# Designing a minibinder for holo-[acyl-carrier-protein] synthase

The target is holo-[acyl-carrier-protein] synthase from Gammaproteobacteria.

Target sequence: MKSSFEGFFVFGRHMILGIGSDMVEVARIAALQQKHPTFAQRILCEQEYAQWQSRKACVAFLAKRWAAKEAVFKALGTGLRDGMRFQQVCIENDALGKPEVCLHGAAAQRAAQMGIRVIHLSLSDERNFALAFAVAEGDLTGTV

Starting binder: MSARDKALEFRENNGVSEEAEELAEYLLENISDSDDPEEVEDAAQEFINENPEIASKISSLEIWEAIYEYLDVREEER

This is the structural model for those sequences.
């Protein structure tokens, strides 16, 4: 709900500021993790790593997190550069189990520069693939 | 056959992108010995930051595959 009467210009325009999607083969993620046990630690935030372990290190979980974070980076209009790390994008669940995106470090800084207030995330998986779709929403204040 | 020769042969046989090959060779030429994925990731980011045309084409998965190829090569050389 936009704040319609705080003065006409405390009232920002809600806009989609970026979108991103990613689809990854679960087997490619599985191969990296199996060969290189530190891989999940480089991708997952601390809370996500604990969740992953509580789910018996399920590779589908890891693949979904990879796709989610990649989709988020695409929505930010960037990749693994300028200090961007997968661990700066953390996926947590609200009280209803809906995934929420929390940003830290360079990723948070980039989102702030773009005016992003929230990134919506949808995850899916099918037998061999994990899919994620991200929509970054925020205020286009002072931009043309 | 050296670990580097095996890695080159693998890339040629598996159709790895030109951008991924450039990163993989950069890592092998510019980091003499490391077993720390974070250090290698930092070097990969430096290369990506300095080469925008590669940055626009290389995927995150290709970056991590190059990082782990570097680590595999160095481990085998030890």
């Amino acid at each position: 709900m936009k704040s319609s009467f705080e003065g006409f210009f405390v009232f920002g325009r809600h806009m989609i500021l970026g979108i991103g999607s990613d689809m990854v083969e679960v087997a490619r993620i599985a191969a990296l993790q199996q060969k290189h046990p530190t891989f999940a630690q480089r991708i997952l935030c601390e809370q996500e790593y604990a969740q992953w372990q509580s789910r018996k290190a399920c590779v589908a979980f890891l693949a979904k997190r990879w796709a989610a974070k990649e989709a988020v980076f695409k929505a930010l209009g960037t990749g693994l550069r300028d200090g961007m790390r997968f661990q700066q994008v953390c996926i947590e669940n609200d009280a209803l189990g809906k995934p929420e995106v929390c940003l830290h470090g360079a990723a948070a800084q980039r989102a702030a520069q773009m005016g992003i207030r929230v990134i919506h995330l949808s995850l899916s998986d099918e037998r061999n693939f994990a899919l994620a779709f991200a929509v970054a929403e925020g205020d286009l204040t002072g931009t043309v | 056959m050296s670990a580097r020769d095996k890695a080159l042969e693998f890339r040629e046989n598996n159709g790895v992108s030109e951008e991924a090959e450039e990163l993989a060779e950069y890592l092998l030429e510019n980091i003499s010995d490391s077993d720390d994925p974070e250090e290698v990731e930092d070097a990969a980011q430096e290369f990506i930051n300095e080469n925008p045309e590669i940055a626009s084409k290389i995927s995150s998965l290709e970056i991590w595959e190059a990082i782990y190829e570097y680590l595999d090569v160095r481990e085998e050389e030890r």

Nothing here is measured: all structures and outcomes are computed predictions.

## The loop and arginines opposite binder helix 3

What happens when the starting binder, our baseline, takes Asn49Asp and Ser60Asp?

Prediction: Computed affinity holds steady. Asp49 gains a backbone hydrogen bond with target Asp82, while position 60 loses its bond to target Glu70. Both new carboxylates sit near those acids, so repulsion may offset any gain.

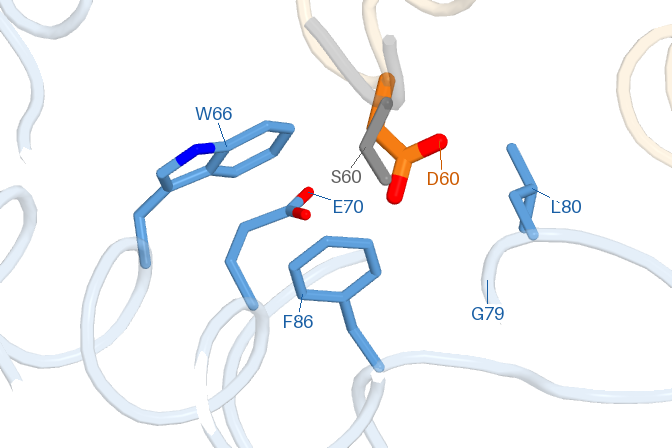
Ser60Asp, with the old side chain gray, the new one orange, and target residues including Trp66 and Glu70 blue. Dashes in these pictures mark polar contacts in a single prediction; the text counts only contacts that most of the models share.

How about Gln45Trp with Ile48Glu?

Prediction: The design matches the baseline in silico. Gln45's hydrogen bonds to target Arg85 and the Gly83 and Met84 backbone disappear, leaving tryptophan against Arg81. Position 48 lets go of target Arg81. These original contacts seem replaceable.

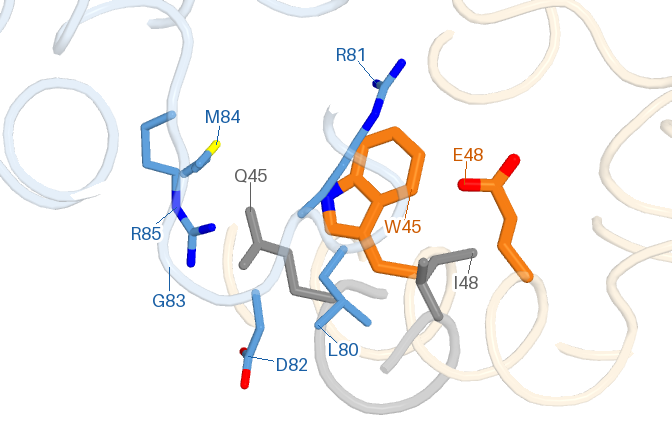
Gln45Trp and Ile48Glu beside the target loop from Leu80 to Arg85.

What follows from shortening two acidic side chains, with Glu38Asn and Glu41Asp?

Prediction: Modelled binding is about the same. Asn38 only grazes target Arg42, and Asp41 keeps the salt bridge to target Arg85 but loses the one to Arg42. The remaining acid may suffice.

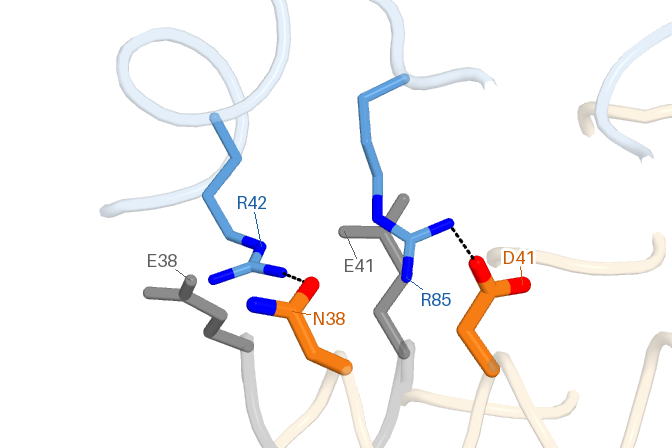
Glu38Asn and Glu41Asp with target Arg42 and Arg85.

## The face of binder helix 5

Do Asn49Ser and Asp72Glu make a difference?

Prediction: Expected affinity stays level. The longer Glu72 forms a salt bridge with target Lys35, while position 49 loses its faint loop contact. Surface salt bridges compete with water, which may limit their value.

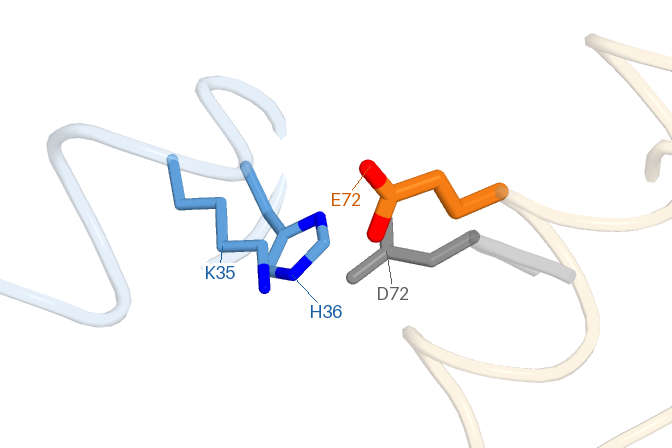
Asp72Glu near target Lys35 and His36.

What do Glu65Trp and Tyr68His do together?

Prediction: Computed affinity falls sharply. In the baseline, Glu65 pairs with target Arg28, and Tyr68 rests against target His36 and Phe39 while hydrogen bonding to Thr38. The edited binder cannot be placed reliably, so its contacts offer no explanation.

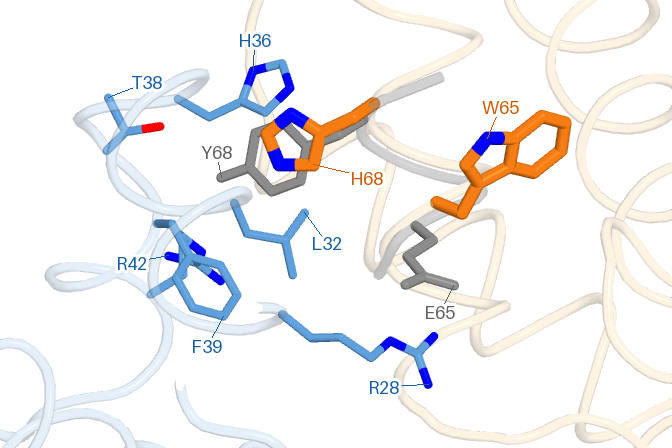
Glu65Trp and Tyr68His laid onto the baseline pose, near target Arg28, His36 and Phe39.

And Leu61Met alone?

Prediction: This edit is predicted to boost binding, and it joins the baseline. Methionine touches target Arg28 and Trp66 as leucine does, but its flexible, unbranched chain may fit them better. Binder Tyr68 also gains a hydrogen bond to the target's Phe39 backbone.

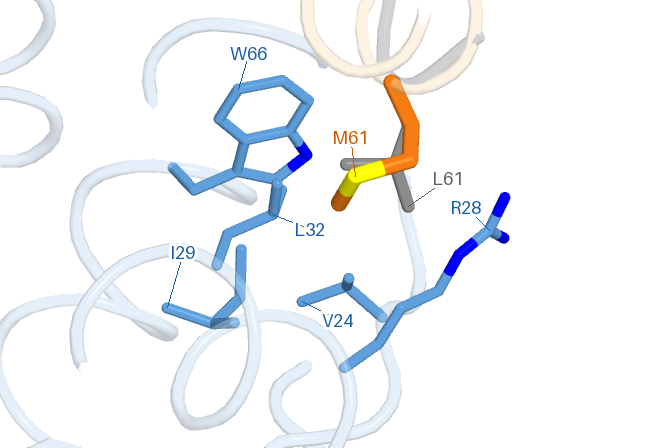
Leu61Met with target Arg28, Ile29 and Trp66.

## The target loop and hydrophobic patch

Where do Gln45Asp and Met61Trp take us?

Prediction: The design underperforms in silico. Asp45 hydrogen bonds to the target backbone at Asp82 and Gly83 but gives up glutamine's packing. Trp61 reaches further, to target Ile29 and Leu32, while binder Ser60 loses target Leu80. Either edit could be responsible.

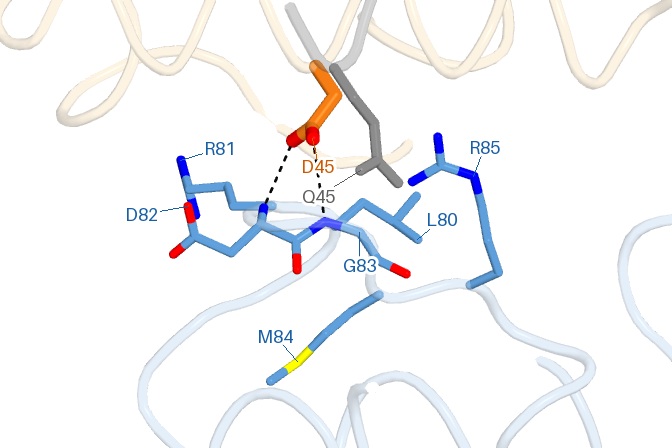
Gln45Asp beside target Asp82 and Gly83.

What about a positive charge, Gln45Lys?

Prediction: Modelled affinity falls. Lysine keeps target Leu80 and the Met84 backbone bond but loses Arg81 and Gly83, and neighbouring binder residues shed loop contacts. A loop bearing two arginines plausibly disfavors another cation.

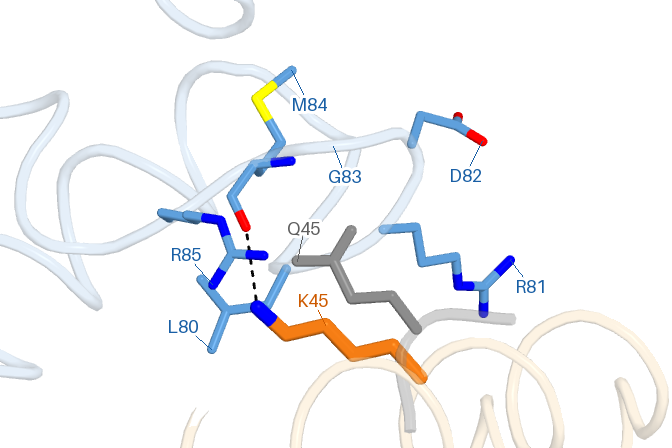
Gln45Lys with target Leu80, Arg81 and Met84.

What if Gln45Lys comes with Met61Glu?

Prediction: The pair is predicted to diminish binding greatly. Lys45 behaves as before, implicating Glu61 in the extra loss. It still touches target Arg28 and Trp66, but brings negative charge close to target Asp22, probably a poor trade for a nonpolar chain.

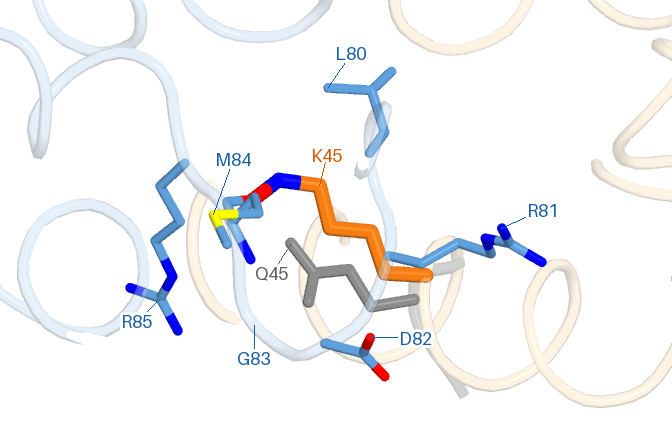
Gln45Lys against the target loop, including Leu80 and Met84.

How do Gln45Val and Trp64Tyr fare?

Prediction: The design outperforms in silico and becomes the baseline. Val45 trades backbone hydrogen bonds for contact with target Arg85. Tyr64 keeps target Phe39, Ile43 and Trp66, loses Arg42, and adds Leu80 and Phe86. The smaller ring may sit better in this patch, though neither edit is tested alone.

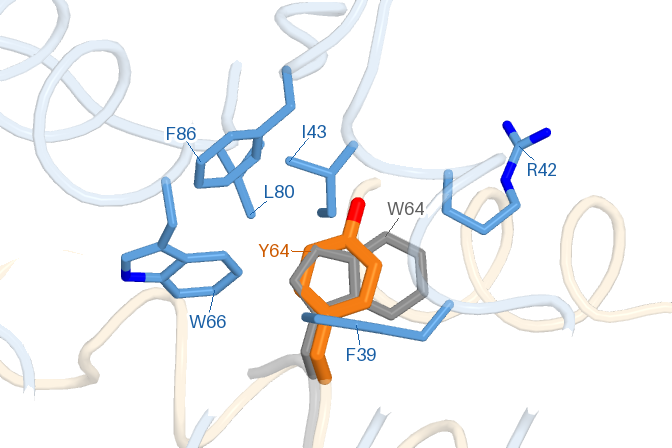
Trp64Tyr among target Phe39, Trp66, Leu80 and Phe86.

## Around target Arg42 and Trp66

What would you expect from Glu38Tyr and Ile48Asp?

Prediction: Computed affinity falls steeply. Tyr38 still lies against target Arg42 but cannot form glutamate's salt bridge. Asp48 draws closer to target Arg81, while binder Val45 and Asn49 lose loop contacts. The missing charge pair may contribute.

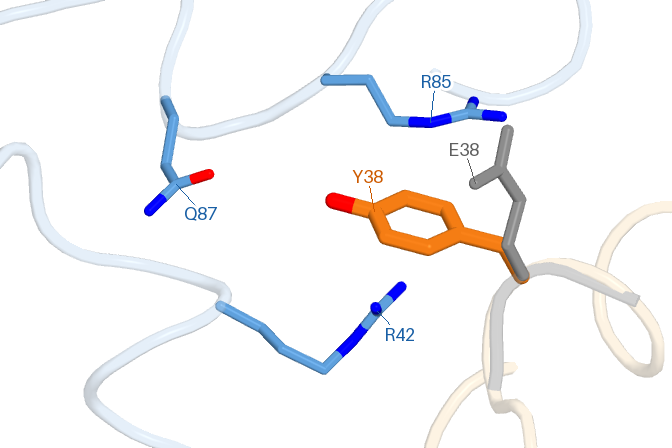
Glu38Tyr near target Arg42 and Arg85, with the old binder laid onto the new pose.

What of Glu38Asp with Met61Ser?

Prediction: This design underperforms badly in silico. Asp38 preserves the bridge to target Arg42. Ser61 hydrogen bonds to target Trp66 and Glu70 but abandons Arg28 and Ile29, suggesting that polar bonds do not replace methionine's packing.

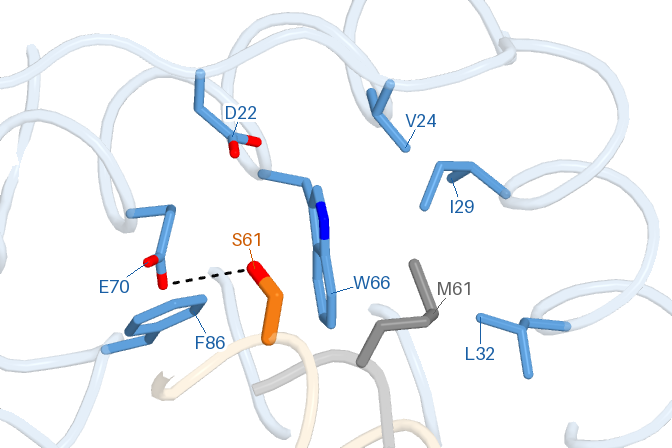
Met61Ser with target Ile29, Trp66 and Glu70.

How does the target receive two rings, Glu38Tyr and Glu41His?

Prediction: They are predicted to diminish binding severely. Both salt bridges to target Arg42 vanish. Tyr38 leans on target Arg42 and Arg85, and His41 merely brushes Leu80 and Arg85. These arginines appear to need an acidic partner.

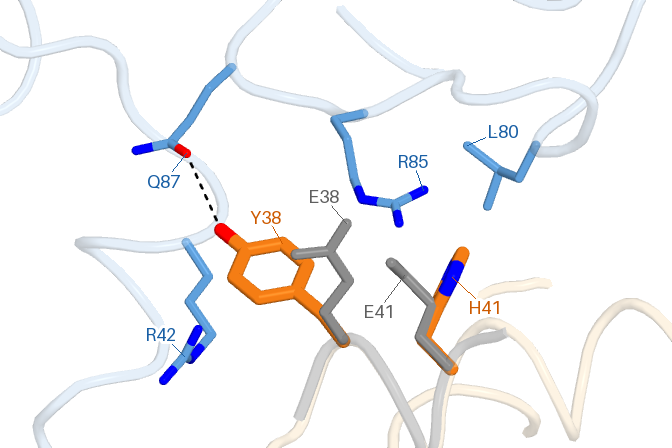
Glu38Tyr and Glu41His near target Arg42 and Arg85, with the old binder laid onto the new pose.

And removing two rings, with Tyr64Met and Tyr68Thr?

Prediction: Expected affinity falls. Met64 retains the hydrophobic partners of Tyr64, but Thr68 loses the hydrogen bonds to target Thr38 and the Phe39 backbone. Binder Glu38 also parts from target Arg42. Tyrosine's reach or flat face may matter at either position.

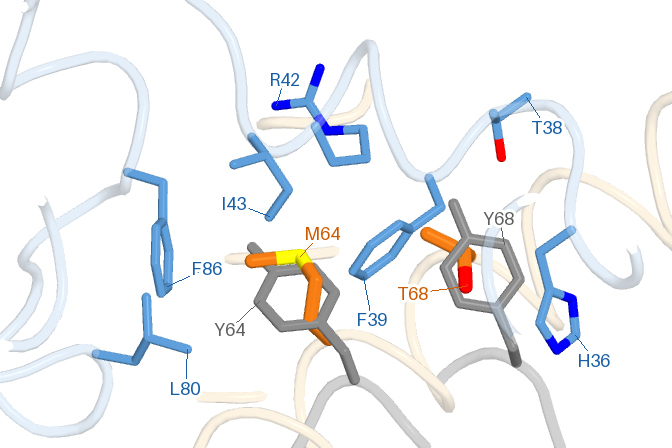
Tyr64Met and Tyr68Thr with target Thr38, Phe39 and Arg42.

## The charged borders of the patch

What comes of Asn49Asp paired with Ser60Asn?

Prediction: Modelled affinity rises, and both edits enter the baseline. Asn60 keeps the hydrogen bond to target Glu70 and adds packing against it and Leu80. Asp49 adds target Arg81, despite lying near Asp82. The earlier pairing with Asp60 brings no gain, so a neutral amide may suit this spot better, although the baselines differ.

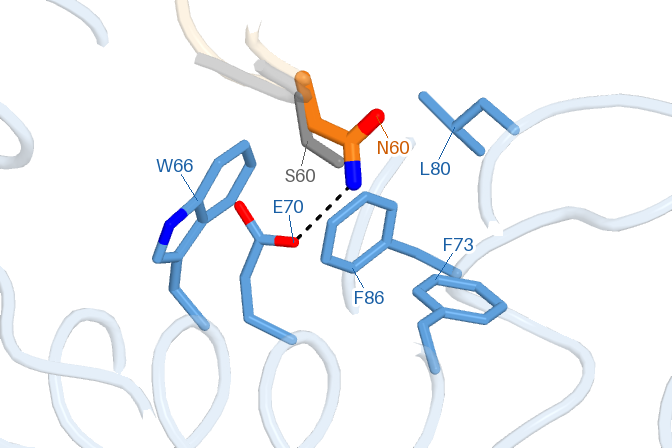
Ser60Asn among target Trp66, Glu70 and Leu80.

How do Met61Asp and Asp72Leu compare?

Prediction: The design falls far short of the baseline in silico. Asp61 gains a salt bridge to target Arg28 but loses Ile29, and Leu72 forfeits the bridge to target Lys35. Moving a charge out of water at position 61 may cost more than pairing repays.

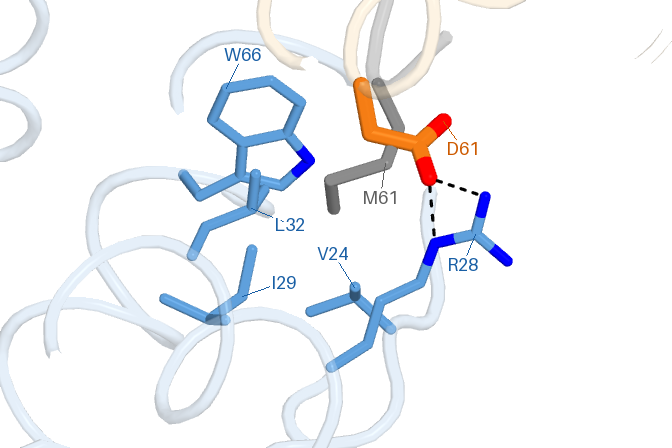
Met61Asp with target Arg28, Ile29 and Trp66.

What happens with Ser56Ala, in helix 4, and Glu65Leu?

Prediction: The edits are predicted to boost binding, and both are carried forward. Position 56 has no stable target contact either way, and Leu65 swaps a salt bridge with target Arg28 for glancing contact with Arg28 and Leu32. These contacts do not explain the gain, though elsewhere binder Asn60 acquires a hydrogen bond to the target's Leu80 backbone.

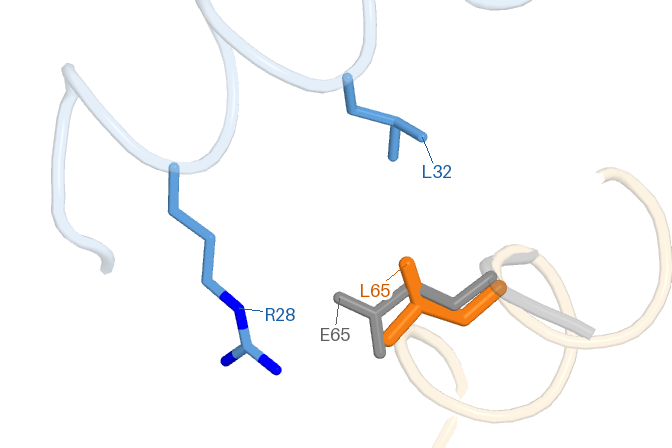
Glu65Leu beside target Arg28 and Leu32.

What does Glu41Asn do by itself?

Prediction: Computed affinity falls a long way. Glu41 forms a salt bridge with target Arg42 and lies along Arg85, whereas the shorter, neutral asparagine scarcely reaches either. Since aspartate is tolerated in an earlier design, charge is probably the main loss.

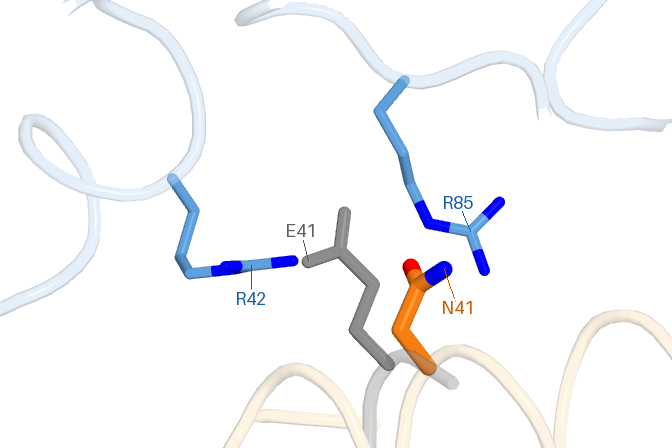
Glu41Asn with target Arg42 and Arg85.

## The whole interface

The best design carries Gln45Val, Asn49Asp, Ser56Ala, Ser60Asn, Leu61Met, Trp64Tyr and Glu65Leu. It far outperforms the start in silico, with a confidently predicted interface.

Final sequence: MSARDKALEFRENNGVSEEAEELAEYLLENISDSDDPEEVEDAAVEFIDENPEIAAKISNMEIYLAIYEYLDVREEER

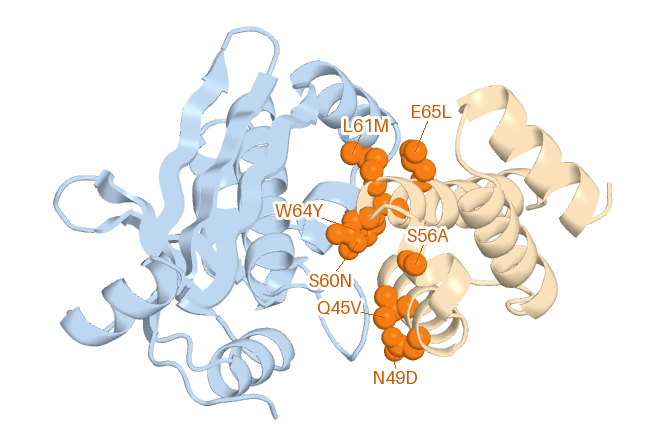
The final complex, with the target pale blue, the binder pale orange and changed side chains as orange spheres.

On binder helix 5, the predictions favor methionine at 61 against target Trp66, and tyrosine at 64 in the patch around target Phe39 and Phe86. Designs with acids, serine or tryptophan at 61 all fare worse. Paired edits also support a neutral hydrogen bond donor at 60 facing target Glu70, tyrosine at 68 reaching target Thr38, and perhaps an acid at 72 for target Lys35. The salt bridge from position 65 appears dispensable.

On binder helix 3, the predictions favor an acid at 41, and less certainly at 38, opposite target Arg42 and Arg85. They favor an uncharged side chain such as valine at 45. Above all, they advise against neutralizing position 41, placing lysine at 45, or putting a negative charge at 61.